# Shaping a minibinder for ribosomal protein L5

The target is archaeal L5, a protein of the large (50S) ribosomal subunit. Its binding site spans a sheet and neighbouring loops, which offer aromatic rings, positive charges and exposed backbone.

Target sequence: MANPMQDIYLDKVVINMGLGSSEDKQEAAKALIKKLTGRTAAHTESRKRFPAFGIKKGQIIGVVATLRGEEAHDFLARAIEAAEGKINRKGLANNSVNFGIKEYIYFSGIKYDPKIGMLGLNVNAFFARKGFRVEHRKIKTSKTGKEHKTVTKDELASYLEKNFKVKVVESEA

Starting binder, 72 residues: SVEEAIEELANGGGSFSQAEFVMALIAEAKDPEEVYDQLEEVAERAKEMSPEAQQQALNLIVLANTLVDESQ

Backbone model:
Amino acid sequence: MANPMQDIYLDKVVINMGLGSSEDKQEAAKALIKKLTGRTAAHTESRKRFPAFGIKKGQIIGVVATLRGEEAHDFLARAIEAAEGKINRKGLANNSVNFGIKEYIYFSGIKYDPKIGMLGLNVNAFFARKGFRVEHRKIKTSKTGKEHKTVTKDELASYLEKNFKVKVVESEA
Amino acid sequence: SVEEAIEELANGGGSFSQAEFVMALIAEAKDPEEVYDQLEEVAERAKEMSPEAQQQALNLIVLANTLVDESQ
């Protein structure tokens, strides 16, 4: 098989912000996501009590937005640029990359907004591999399996370096 | 595993893959409640750690809400 990276695609980008119970930060975070993406963020409601953080079941603890398609690709490119093109290898996993932007002002063309204040966000990008559809009997798929659909860390690192101009770094903690 | 996540948080939170950790919890759990039970343990341990570790634990909880829904 030549280069399977041509079958790799960005499935979705999840933007999330864990805010706890602060209603002021929740409104600021929603404004930020609207500013960055044009989408209205959803609230994340806790499905369980977390006594360590004083969180009740059903309490709003953060905000989330999920982007797909071209919108996801454009945002991921902007987020990587905001991270100065560097992704820590420890943030790579099979089928995903995870990194944070410490302050939203690192995004190009985004200026500090006093109504939002100083906020950061987490970006989780999920990748998949295009598969053959078994319902088409004309297409032989006998060699496809779960391993074929998996995008390994190394494949993803190479894909990001080629397609998003990423430099994968080894950060010393 | 939960123990590995706690060790990463104790070492300053590191850059461990939050998505990989949450997806592993989902794959091993019999139901969504078990995922959240394990995250409760992470939160209890993180409470005794730095504010940064506590924030990472909160971010895991938020991410889990999304990934559990996507896996249903």

Every structure and effect described here comes from computer prediction, not measurement. Each variant is compared with its parent, the best design so far, and all replacements are in the binder.

## Variant 1

Is the Q55F, D69P variant a stronger binder? No, it is predicted to bind about as well, so the parent stays. In the binder's fourth helix, F55 loses a hydrogen bond to target G18's backbone, and P69 loses a salt bridge to target R47. Salt bridges from binder D37 and E70 also disappear, suggesting that none of these links is essential.

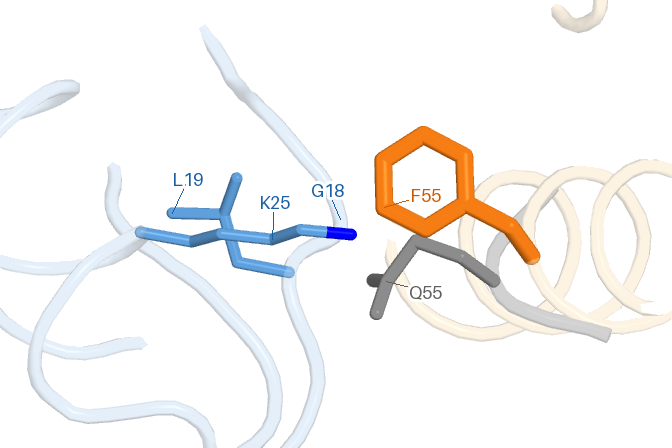
Q55F beside target G18, L19 and K25, with the old side chain gray, the new one orange and the target blue. Dashes in these pictures mark polar contacts in a single prediction; the text follows the consensus of the predictions, so the two can differ.

## Variant 2

Do S17K, A19N and V62L strengthen the binder's hold? No, predicted binding gets weaker. Binder loop residue 17 loses its backbone hydrogen bond to target K90, residue 19 moves from target F126 to N98, and residue 62 loses contact with target I61. Any of the three could be responsible.

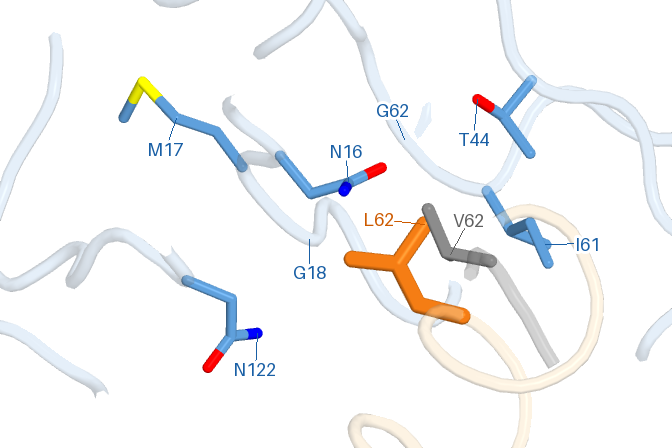
V62L among target G18, T44 and I61.

## Variant 3

What is the net effect of K47Q and E70K? A loss in predicted binding. Binder Q47 still touches target A52 but no longer bonds to its backbone. E70K trades a salt bridge with target K12 for a positive charge near target R68, so repulsion plausibly contributes.

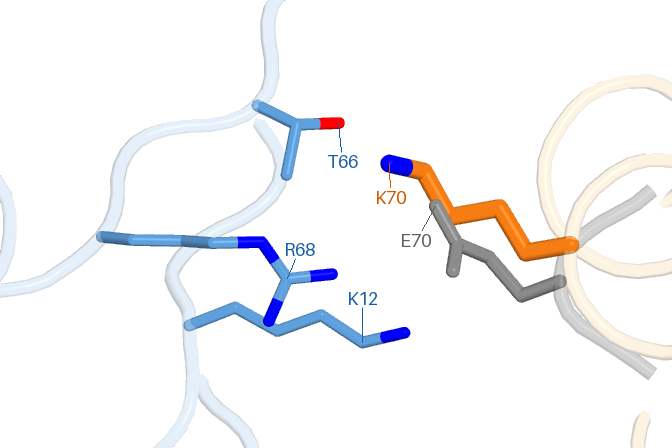
E70K near target K12 and R68.

## Variant 4

Do L58E and V62Q make the binder stick better? No, they make modelled binding worse. Binder residue 58 leaves target G18, L19 and G20 for F53, while binder Q62 gains a hydrogen bond to target T44. That bond may not repay the cost of taking two polar side chains out of water.

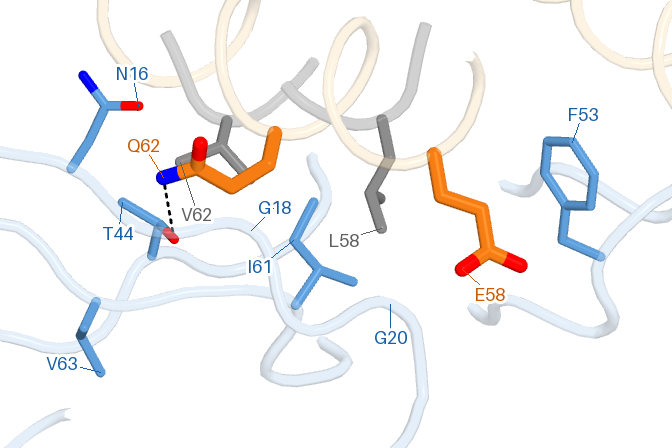
V62Q and L58E with target G18, T44 and F53.

## Variant 5

Do A43L, A57Q and I61L leave binding unchanged? Yes, roughly, in the prediction, and the parent stays. The larger binder residues 43 and 57 still lie against target F53, while binder L61 keeps target F50 but loses F53. This aromatic patch appears to accept some repacking.

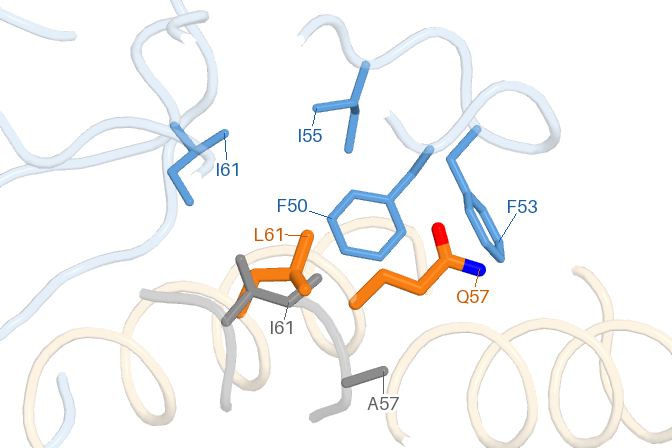
I61L and A57Q beside target F50 and F53.

## Variant 6

Is the S17D, A19K variant a stronger binder? No, it is predicted to be weaker. Binder D17 loses the backbone hydrogen bond to target K90, and binder K19 brings a charge alongside target S96 and F126. A new salt bridge from binder E8 to target K90 apparently cannot compensate.

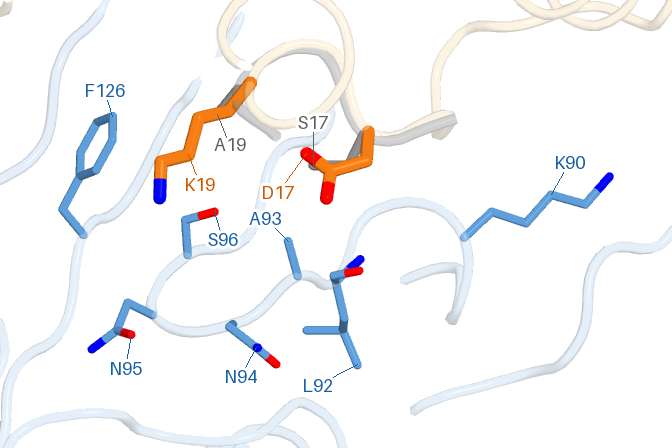
S17D and A19K near target K90, S96 and F126.

## Variant 7

Do L58I and D69H tighten the hold on the target? No, computed binding stays roughly where it was, and the parent is retained. Binder I58 keeps target G18 and G20 and exchanges L19 for F53, suggesting that a similar hydrophobic side chain suffices. The salt bridge from binder D69 to target R47 again seems dispensable.

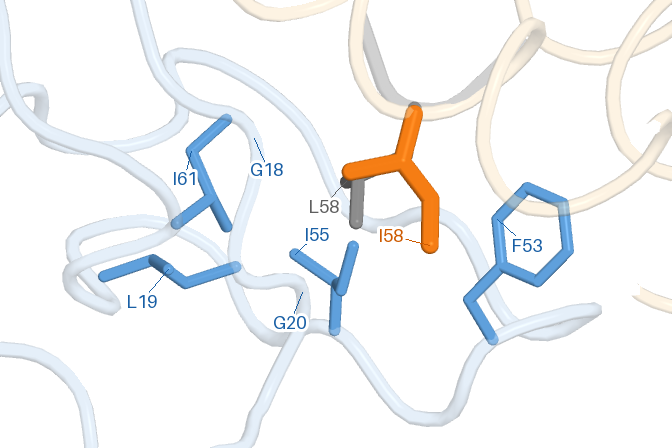
L58I with target G18, G20 and F53.

## Variant 8

What is the net effect of F16I and S17N? A gain in predicted binding, making this the new parent. Where serine made a backbone bond to target K90, binder N17 hydrogen-bonds to target G91 and S96 and rests against A93. Its amide can both donate and accept hydrogen bonds, which suits exposed backbone. Binder residue 16 only grazes the target before and after, so S17N is the likelier contributor, though it is not tested alone.

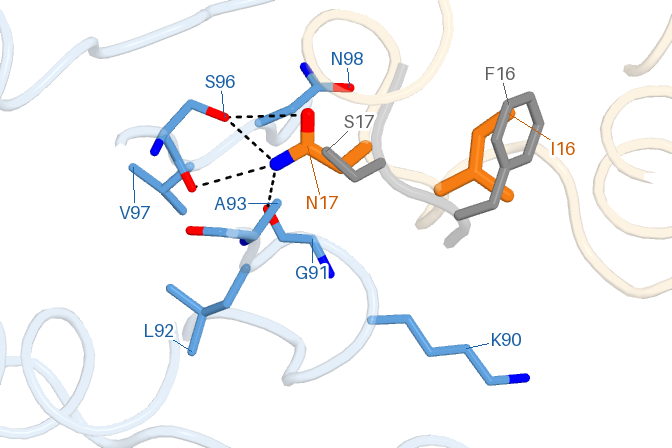
S17N and F16I near target K90, G91 and S96.

## Variant 9

Do Q18Y and A19K help the binder stick? No, predicted binding is far worse. In the binder's second helix, Y18 loses glutamine's hydrogen bonds to target N98 and N122. Binder K19 still meets target F126, but binder N17 loses its bond to target S96's backbone. The larger side chains may disturb this polar network.

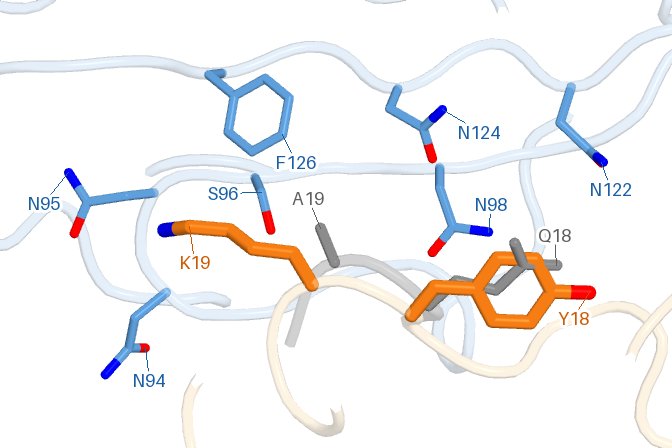
Q18Y and A19K with target N98, N122 and F126.

## Variant 10

Do S15H and M23Q leave binding unchanged? No, predicted binding goes up, and both are carried forward. Binder H15 lies against target N88 and K90, which serine only brushed in the parent. Binder residue 23 goes from no stable contact to skimming target F126. The histidine ring's greater reach may explain the gain, but the two effects cannot be separated.

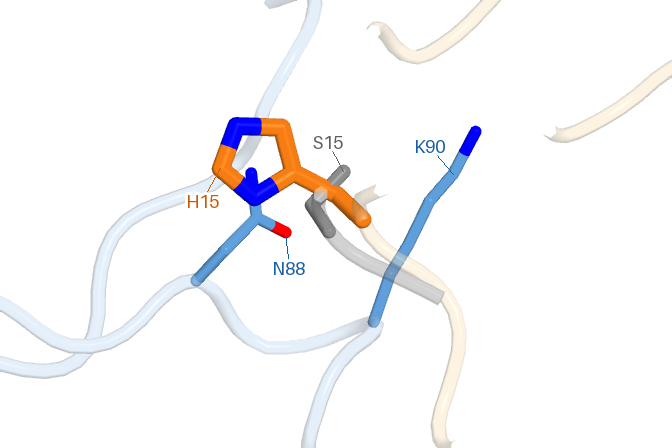
S15H beside target N88 and K90.

## Variant 11

Is the E20V, L58R, E70Q variant a stronger binder? No, it is predicted to be far weaker. Binder residue 20 shifts from target A93 to G91, residue 58 leaves target G18 and G20, and residue 70 loses its salt bridge to target K12. Binder H15 and N17 also lose some packing, so the damage may be spread across the site.

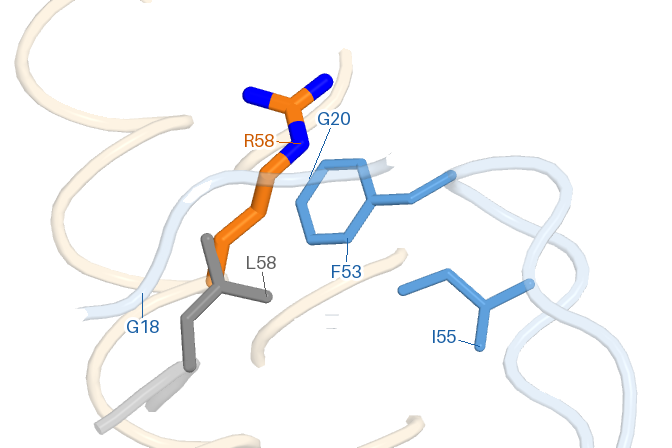
L58R with target G18, G20 and F53.

## Variant 12

Do Q18N, E48D and L60M strengthen the binder's hold? Yes, modelled binding strengthens, and all three join the parent. The shorter binder N18 keeps its backbone bond to target N98 but drops the bond to N122. Binder positions 48 and 60 have no lasting target contact before or after. Hydrogen bonds appear elsewhere, including binder N11 to target K90 and binder Y36 to target R47, but the replaced residues' own contacts do not explain the gain.

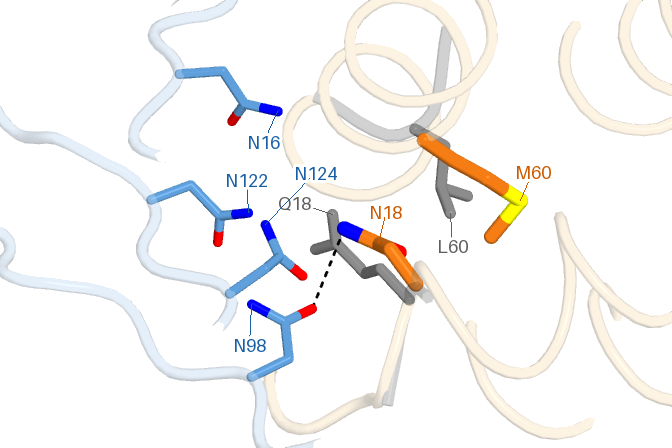
Q18N and L60M with target N16, N98 and N122.

## Variant 13

What is the net effect of E20V and I61W? A large loss in predicted binding. Binder W61 keeps target F50 and reaches S46 and K48, but leaves F53. Binder V20 adds contact with target G91, while binder N17 loses its bond to that glycine. Either tryptophan's bulk or valine's intrusion could be at fault.

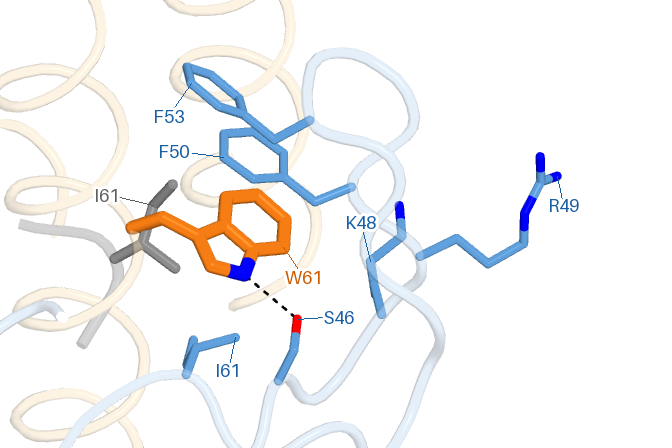
I61W among target S46, K48, F50 and F53.

## Variant 14

Do E44M and I61L make the binder stick better? No, predicted binding stays about level, and neither is kept. In the binder's third helix, M44 gives up a hydrogen bond to target A52's backbone. Binder L61 again holds target F50 without F53, so leucine seems an adequate substitute.

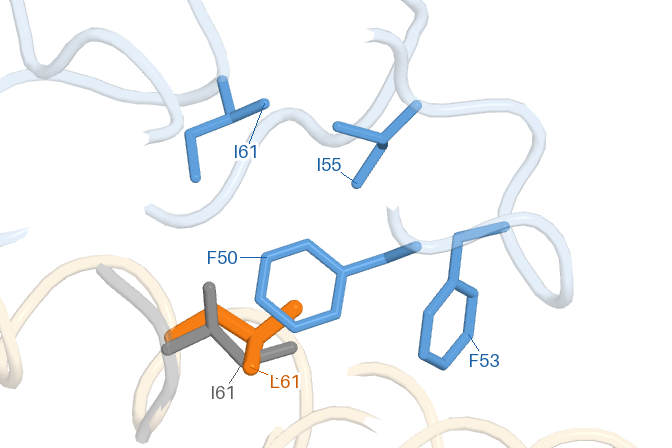
I61L beside target F50 and F53.

## Variant 15

Do A19M and L58Q leave binding unchanged? No, computed binding goes down sharply. Binder M19 extends beyond target F126 to N124. Binder Q58 bonds to target G20's backbone but loses leucine's packing against G18 and L19. Binder N11, H15 and N17 also lose contacts. Crowding at position 19, polarity at 58, or both may be to blame.

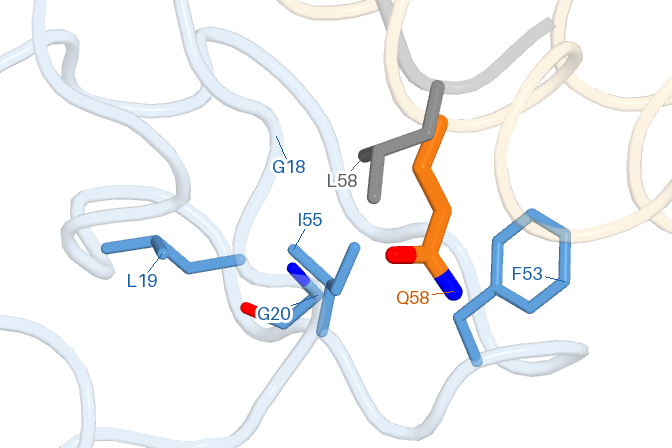
L58Q near target G18, L19, G20 and F53.

## Variant 16

Is the D37S, E44N variant a stronger binder? No, it is expected to bind about as well, and the parent stays. Binder S37 loses a salt bridge to target K48, and binder N44 loses the hydrogen bond to target A52. Water may readily replace such polar partners.

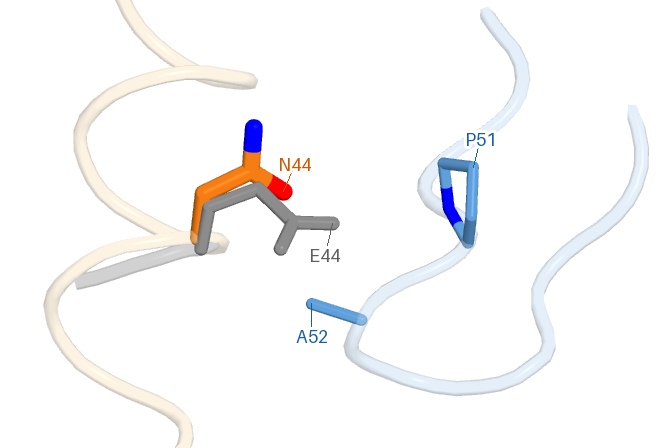
E44N beside target P51 and A52.

## What this target wants

The best design is variant 12, predicted to bind far better than the start. It carries S15H, F16I, S17N, Q18N, M23Q, E48D and L60M.

Final sequence: SVEEAIEELANGGGHINNAEFVQALIAEAKDPEEVYDQLEEVAERAKDMSPEAQQQALNMIVLANTLVDESQ

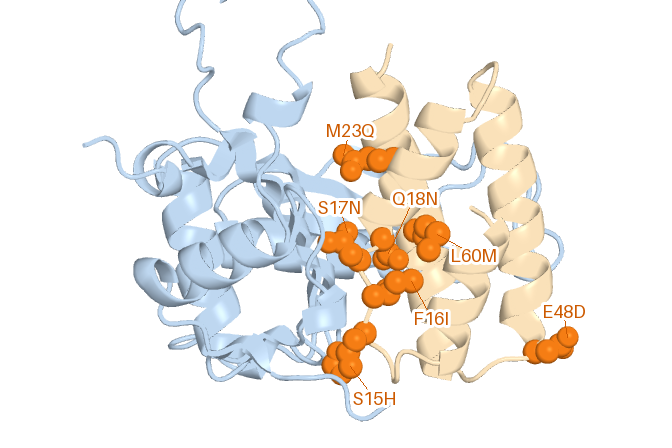
The final complex, with the target pale blue, the binder pale orange and side chains that differ from the start as orange spheres.

The predictions favor a hydrophobic centre of moderately sized binder side chains: leucine or isoleucine at 58 against target G18 and G20, either of those at 61 against target F50, and valine at 62 against target T44 and I61. Beside it, they favor binder H15 against target N88, asparagines at 17 and 18 bonding to the target stretch from K90 to N98, and a small alanine at 19 against target F126.

They disfavor variants with larger residues at binder position 19, charged ones at 17, polar or charged ones at 58, or bulky aromatics at 18 or 61. The same holds for valine at 20, leucine or glutamine at 62, and lysine or glutamine in place of E70. Because these replacements all come in combinations, each warning is an inference. The polar contacts of binder positions 37, 44, 55 and 69 can be given up at little predicted cost.